Client: The target is an anti-sigma factor antagonist from Amycolatopsis: MRQWPVGCRGATEIAITVRQIDDSAVVVAVRGEIDSTNAEALSGALSAALPGTARMIVDFGEVTFCGSSGLRVLVLAREACAARGTGFLVLPSPVVRRAVTMCELDRVLPLASEDETVTTRLTGHS

The starting minibinder is: MDEEVDRIIRALRGNETDLARRSLDSLFRRVEERRGSPVLRELAELLRRVFSLYEESNSEDDEEYKEFLIRMFADVVRELARFLDR

Co-folded model of the target and the binder:
């Protein structure tokens, strides 16, 4: 299990955990607040997790704030996944859903429904 | 730029929306001077939308939503300032 450190002095604290589920899937779980001071650390973690991955799941269930900077990182990650044929899914929190709607990214970012989120977490060892 | 961002945020929290708007106009003028930068235009459009939502929210009792808007606003302004410095 890999921990992704927050890079800068003065950056908002987040915790990033990267977990391989099987030969082909990775879960990148994030806890805390995502803003412009730490979005690059998230981008780095997603980029590092992408090679050799058929499906990337970004778990924002414990994210308590996500600014536009964090959403832009997700959009770029989705694009990178699409370019490689890698599946991409975001497990949101309520605040993340609000941020996505405000930034008009509902049709760009694949957010799991509540049912899909529960199912995905229950089968994360498949 | 950090100081300018802080001034704008303080103006917004103090309901000095005319002061915040005037400070934003300076940033928007600089965006217009950077032709061919779609990221800057997208951030400026988002910033205008979030500011408008905050102005509308002043008649509402949802303090959590107002705080969310201020934090989103601050994040967009910081991103915009970073791209302007490039």
């Amino acid at each position: 299990m890999r921990q992704w450190p927050v890079g800068c002095r003065g950056a908002t604290e987040i915790a990033i955990t990267v977990r391989q589920i099987d030969d082909s899937a990775v879960v990148v779980a994030v806890r805390g607040e995502i803003d412009s001071t730490n979005a690059e650390a998230l981008s780095g973690a997603l980029s590092a997790a992408l090679p050799g991955t058929a499906r990337m799941i970004v778990d924002f269930g414990e994210v308590t704030f996500c600014g536009s900077s964090g959403l832009r990182v997700l959009v770029l990650a989705r694009e990178a996944c699409a370019a490689r044929g890698t599946g991409f899914l975001v497990l949101p929190s309520p605040v993340v859903r609000r941020a996505v709607t405000m930034c008009e990214l509902d049709r760009v970012l694949p957010l799991a429904s509540e049912d899909e989120t529960v199912t995905t977490r229950l089968t994360g060892h498949s | 730029m950090d100081e300018e961002v802080d001034r704008i945020i303080r103006a917004l929290r103090g309901n000095e929306t005319d002061l915040a708007r005037r400070s934003l106009d300076s940033l928007f003028r600089r965006v217009e001077e950077r032709r061919g930068s779609p990221v800057l235009r997208e951030l400026a459009e988002l910033l205008r939308r979030v500011f408008s939502l905050y102005e509308e929210s002043n008649s509402e009792d949802d303090e959590e939503y107002k705080e969310f808007l201020i934090r989103m606003f601050a994040d967009v302004v910081r991103e915009l300032a970073r791209f302007l410095d490039r």

Consultant: All the structures and outcomes here come from prediction rather than measurement, and real binding may differ.

Client: Could Phe68→Leu + Met72→Leu + Arg82→Met in the binder weaken the interaction?

Consultant: Yes, it is predicted to weaken it greatly. All three sit on helix 4. Binder Phe68 and Met72 lie against a largely nonpolar target patch around Phe65, Ala99 and Met102. Neither leucine reaches Ala99, and Leu72 also loses Met102. Met82 gives up the arginine's hydrogen bond to the target's Ser36 backbone. Any of these losses could matter, and the starting design remains the incumbent.

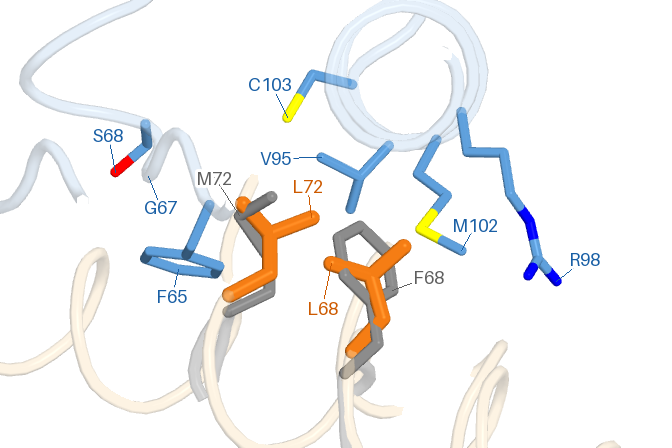
Met72→Leu and Phe68→Leu near target Phe65, Met102 and Cys103, with old side chains gray, new ones orange and target residues blue. Only one of the repeated predictions is pictured each time, with dashes for its possible hydrogen bonds; the text goes by what most predictions agree on, which may be fewer bonds.

Client: Suppose someone swaps in Leu46→Met + Leu53→His. Is that an upgrade?

Consultant: No, a predicted downgrade. On helix 3, Met46 keeps the leucine's contact with target Cys103 and adds Ser68, while binder Met72 loses both, so the methionine may be displacing its neighbor. His53 still meets target Met102, but its polar ring is probably a poorer partner for that greasy side chain.

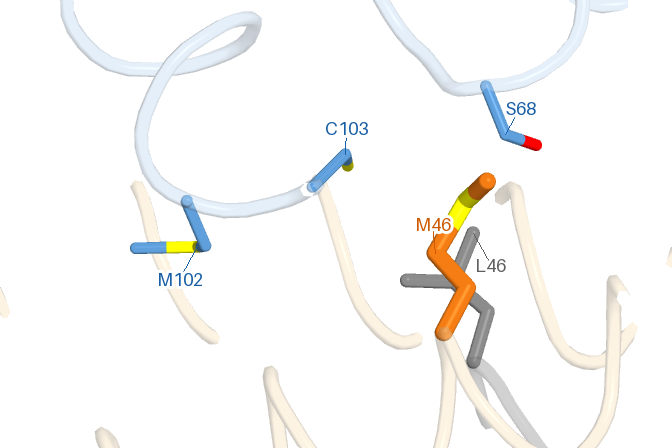
Leu46→Met beside target Ser68, Met102 and Cys103.

Client: Does Met1→Ser + Arg49→Lys + Val76→Ala retain, exceed or fall short of the incumbent's binding?

Consultant: It exceeds it in the prediction and becomes the incumbent. Lys49 on helix 3 preserves the arginine's salt bridge to target Glu104 and adds a hydrogen bond to the target's Met102 backbone. Binder residue 1 makes no lasting contact, and residue 76 only grazes target Ser68 either way. The lysine offers the most visible explanation, but the credit belongs to the trio.

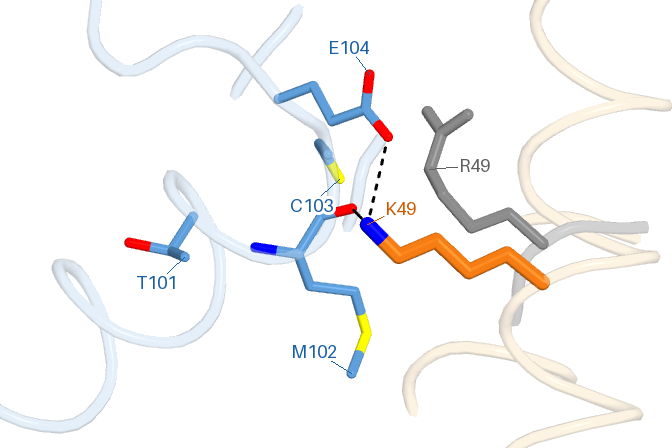
Arg49→Lys beside target Met102, Cys103 and Glu104.

Client: Is Leu19→Glu + Leu46→Met likely to hurt the interaction?

Consultant: Yes, it likely hurts. Met46 again adds target Ser68, while binder Val50 and Met72 lose target Met102, and Lys49 loses its backbone hydrogen bond there. Residue 19 on helix 2 is off the interface, though a charge replacing leucine could unsettle the fold. Both variants with Met46 fare worse, which casts suspicion on it without isolating it.

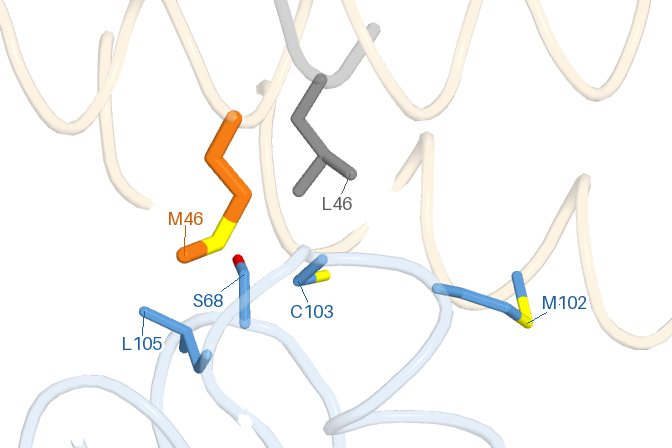
Leu46→Met among target Ser68, Met102, Cys103 and Leu105.

Client: Is Glu3→Ala + Arg71→Trp expected to enhance or reduce affinity?

Consultant: It is expected to reduce it sharply, and no reliable binding arrangement emerges. In the incumbent, Glu3 is away from the target, whereas Arg71 on helix 4 pairs with target Glu33 and leans on target Phe65. Tryptophan is bulky and cannot form that salt bridge, making it the likelier culprit.

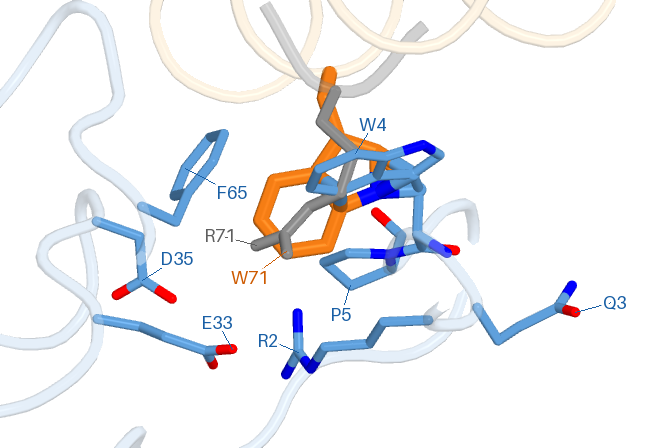
Arg71→Trp near target Trp4, Glu33, Asp35 and Phe65.

Client: Would Glu42→Arg + Glu79→Phe help or hurt?

Consultant: Hurt, and badly, according to the prediction. Phe79 on helix 4 rests against target Ser68, Ser69 and Arg72, but forfeits the glutamate's salt bridge to that arginine. Arg42 on helix 3 merely brushes the target around Glu104. Removing two acids and adding a base probably suits the surroundings of target Arg72 poorly.

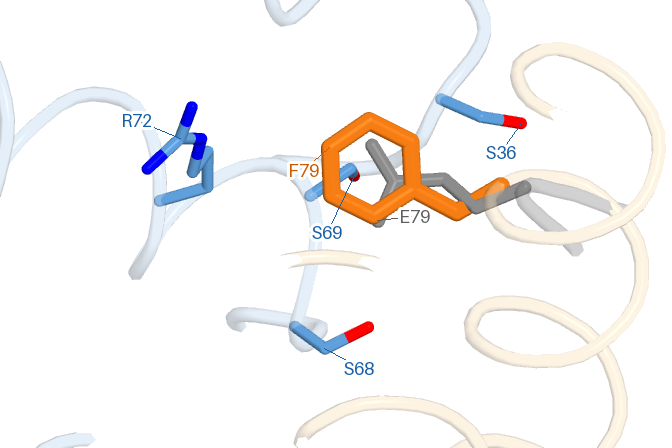
Glu79→Phe beside target Ser68, Ser69 and Arg72.

Client: Could Glu3→Gln + Phe68→Asp + Asp75→Gln weaken binding?

Consultant: Yes, severely in the prediction, which cannot place this binder with confidence. Residue 3 has no target contact to lose. Asp68 puts a charge where an aromatic ring covered nonpolar surface. Gln75 replaces a helix 4 aspartate that hydrogen-bonds to the backbone of target Ser36, Ser68 and Ser69. Either helix 4 edit could plausibly be enough.

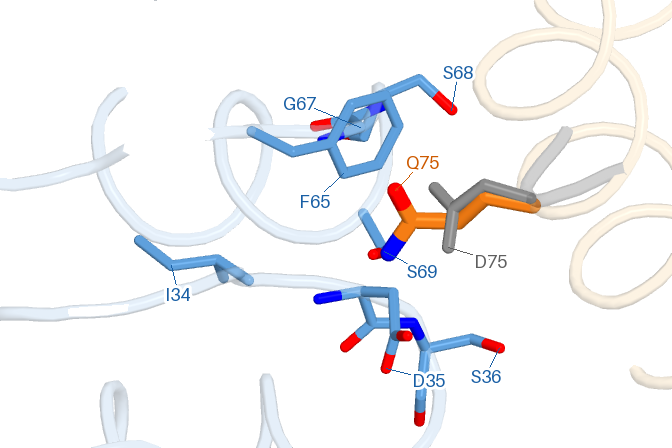
Asp75→Gln, with the variant overlaid on the incumbent's pose, near target Ser36, Ser68 and Ser69.

Client: Suppose Leu46→Asn + Phe68→Met goes in. Would binding improve?

Consultant: No, the model points to a downgrade. Asn46 trades nonpolar contact with target Cys103 for a hydrogen bond to target Ser68. Met68 keeps target Arg98, Ala99 and Met102 but no longer reaches Phe65 or Val95. I infer that one hydrogen bond does not repay the lost packing, and that a flat ring spans this patch better than a slender chain.

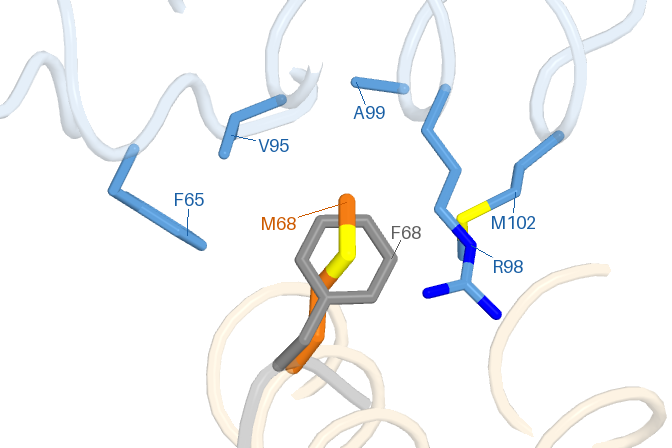
Phe68→Met near target Phe65, Val95, Arg98, Ala99 and Met102.

Client: Where does Glu42→Leu + Glu79→Asp stand against the incumbent?

Consultant: It exceeds it in predicted binding and takes over, with the earlier Ser1, Lys49 and Ala76 carried along. Glu42 had no settled contact, but Leu42 lies against Arg72 and Val75 on a target helix. Binder Val39 and Leu43 now meet target Leu76 and Arg72, respectively. The shorter Asp79 keeps the salt bridge to target Arg72 and also packs against it. The pair seems to extend the nonpolar interface while preserving the charge match. Lys49 loses its backbone hydrogen bond, so that bond appears dispensable.

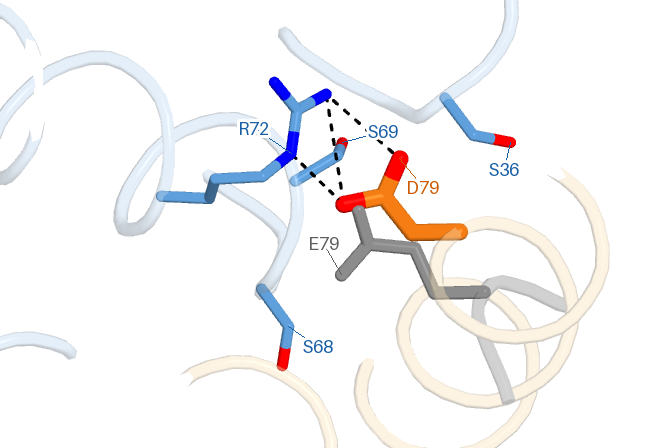
Glu79→Asp beside target Ser36, Ser68, Ser69 and Arg72.

Client: Is Val39→Met + Leu46→Ile + Arg71→Tyr likely to harm the interaction?

Consultant: Yes, it likely does. Met39 keeps target Leu76 and reaches target Arg72, which binder Leu42 stops touching. Ile46 exchanges target Cys103 for Leu105. Tyr71 stays on target Phe65, gains Trp4 and hydrogen-bonds to Asp35, but the salt bridge to Glu33 is gone. The new contacts apparently do not make up for those they replace.

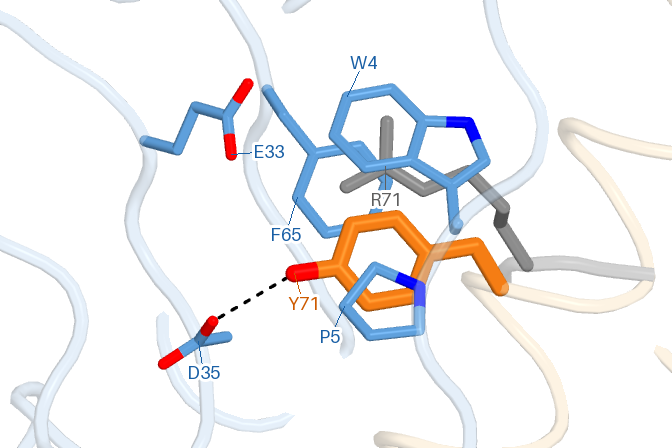
Arg71→Tyr near target Trp4, Glu33, Asp35 and Phe65.

Client: Should Lys49→Met + Leu53→Asp + Asp79→Glu raise or lower affinity?

Consultant: It is expected to lower it. Met49 touches target Cys103 and Glu104 but has no charge for a salt bridge. Asp53 scarcely reaches target Met102, where leucine made a nonpolar contact. Glu79 still pairs with target Arg72, yet now lies close to the like charge of target Glu40. Each edit has a plausible cost, and this round cannot separate them.

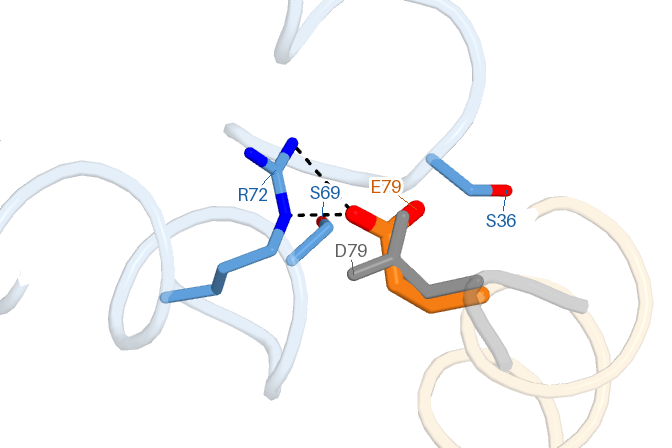
Asp79→Glu beside target Ser36, Ser69 and Arg72.

Client: Would Tyr65→Val + Arg71→Met + Phe83→Ser help or hurt?

Consultant: Hurt, by the prediction. All three shrink side chains on helix 4. Val65 loses the tyrosine's contact with target Met102, and Ser83 loses the ring's contact with target Arg72. Met71 keeps target Phe65 but cannot pair with Glu33. Every replacement for binder Arg71 so far removes that charge and fares worse, though always alongside other edits.

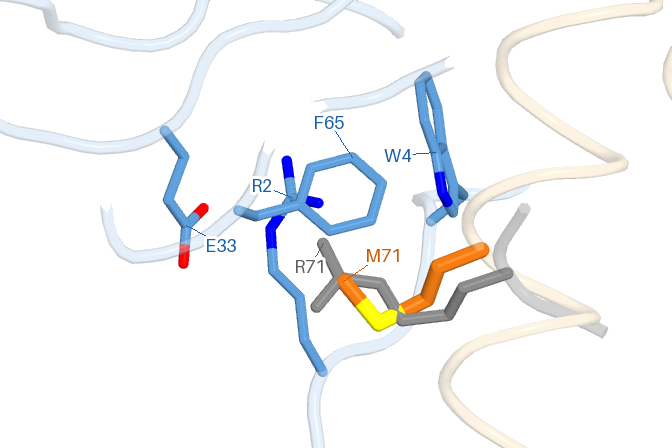
Arg71→Met near target Trp4, Glu33 and Phe65.

Client: Could Leu27→Val + Asp61→Gly + Phe83→Arg weaken the interaction?

Consultant: Yes, a large weakening is predicted. Arg83 gains a salt bridge to target Glu40 but brings its positive charge against target Arg72, and binder Asp79 stops packing there. Val27 in helix 2 and Gly61 in a loop have no stable target contacts. They might disturb the fold, so the contacts may explain only part of the drop.

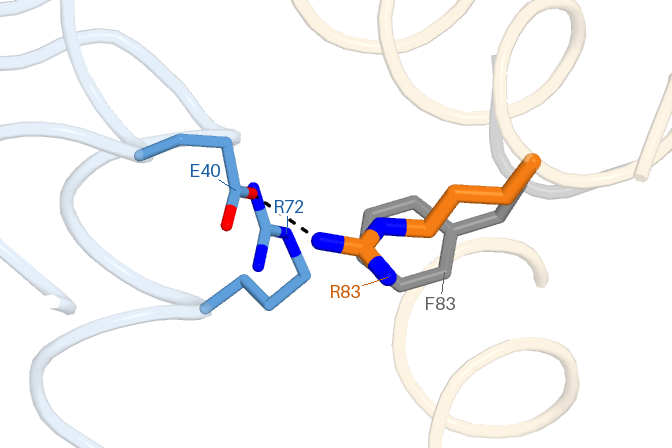
Phe83→Arg between target Glu40 and Arg72.

Client: Suppose we take Met72→Arg + Phe83→Lys. Is that an upgrade?

Consultant: No, another predicted downgrade. Binder Arg72 keeps target Phe65 and Gly67, adds Ala99 and hydrogen-bonds to the Cys66 backbone, but burying its charge there is probably costly. Lys83 repeats the previous round's pattern, pairing with target Glu40 while sitting near target Arg72. A neutral ring seems to suit that arginine better than a second positive charge.

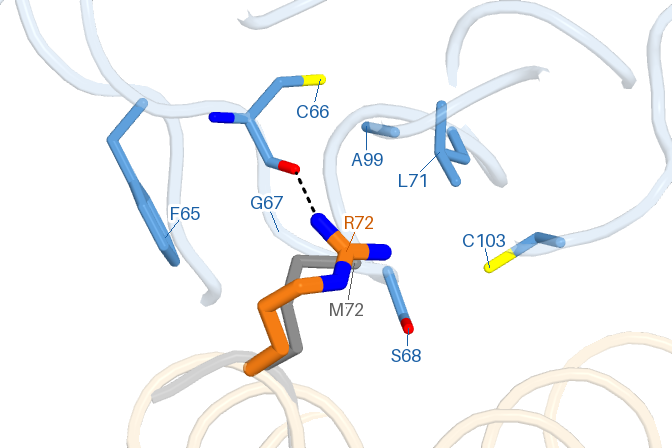
Met72→Arg near target Phe65, Cys66, Gly67 and Ala99.

Client: Does Leu53→Met + Asp75→Glu match, exceed or fall short of the incumbent?

Consultant: It falls short in predicted binding. Met53 preserves the contact with target Met102. Glu75 keeps its charge and its hydrogen bonds to target Ser36, but loses those to Ser68 and Ser69. The extra carbon probably carries the carboxylate past the spot where it can engage both stretches of target backbone.

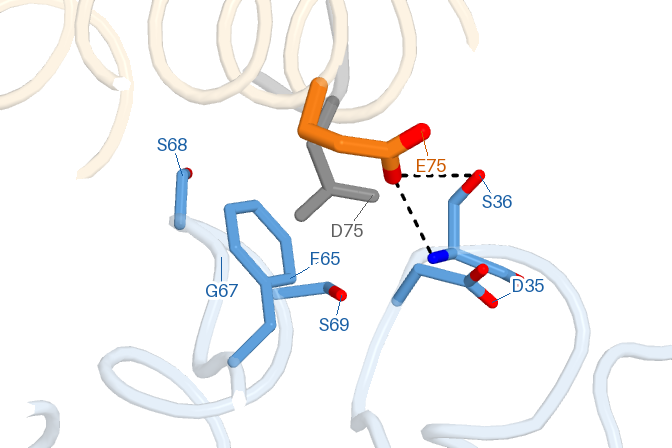
Asp75→Glu near target Asp35, Ser36, Ser68 and Ser69.

Client: Is Leu42→Trp + Asp75→Thr likely to damage the interaction?

Consultant: Yes, it likely damages it heavily. Thr75 touches only target Phe65 and makes none of the aspartate's hydrogen bonds. Trp42 keeps target Arg72 and trades Val75 for Leu71 and Leu105. Binder Asp79 gains hydrogen bonds to target Ser68 and Ser69 but abandons its salt bridge. The lost polar network is the likelier cause, although the tryptophan's bulk may contribute.

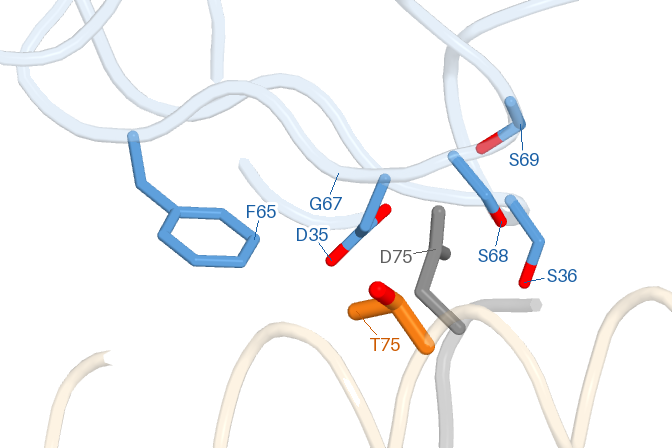
Asp75→Thr near target Ser36, Phe65, Ser68 and Ser69.

Client: Is Asp75→His + Ala76→Ser expected to enhance or reduce affinity?

Consultant: It is expected to reduce it greatly. His75 still hydrogen-bonds to target Ser36 but loses Ser68 and Ser69. Binder Ser76 and Asp79 form new hydrogen bonds to those two serines, respectively, apparently without compensating. Histidine also removes the like-charge encounter with target Asp35, so that repulsion seems a small price for the aspartate's network.

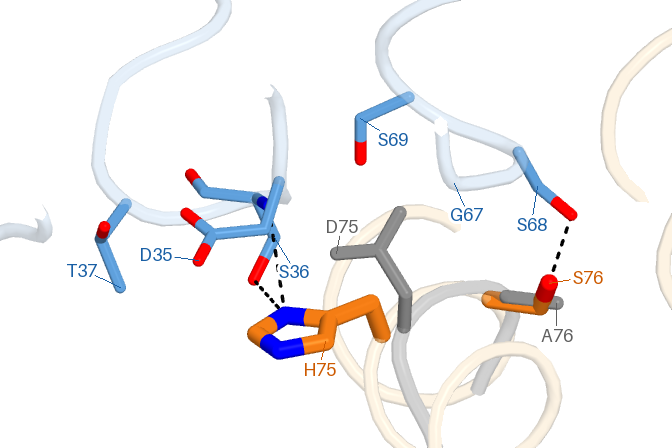
Asp75→His and Ala76→Ser near target Asp35, Ser36, Ser68 and Ser69.

Client: Which design comes out best overall?

Consultant: The incumbent from round nine, carrying Met1→Ser + Glu42→Leu + Arg49→Lys + Val76→Ala + Glu79→Asp. It has a confidently modelled interface and is predicted to bind far better than the start.

Its sequence is: SDEEVDRIIRALRGNETDLARRSLDSLFRRVEERRGSPVLRLLAELLRKVFSLYEESNSEDDEEYKEFLIRMFADAVRDLARFLDR

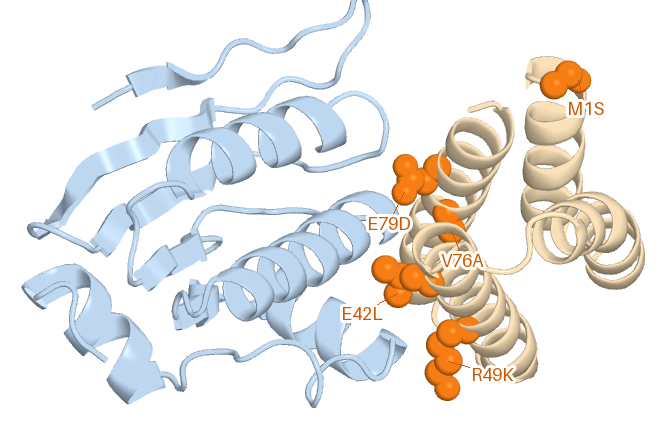
The whole final complex, with the target pale blue, the binder pale orange and side chains that differ from the start as orange spheres.

Client: What does this target want from a binder?

Consultant: Every round combines edits, so the preferences are inferred. The predictions favor aspartate at binder position 75 on helix 4, where a short carboxylate links target Ser36, Ser68 and Ser69. They also favor matched charges around it: binder Arg71 for target Glu33, Asp79 for target Arg72 and, on helix 3, Lys49 for target Glu104.

For packing, they favor binder Phe68 and Met72 against target Phe65, Tyr65 and Leu53 against target Met102, and Leu46 against target Cys103. Binder Val39, Leu42, Leu43 and Phe83 extend that nonpolar cover along the target helix bearing Arg72, Val75 and Leu76.

They argue against replacing binder Asp75, even with glutamate, against charged or polar side chains on the nonpolar patch, against neutralizing the salt bridges, and against a positive charge at binder position 83. Added contacts alone are a poor guide, since several variants gain them and are still predicted to bind less well.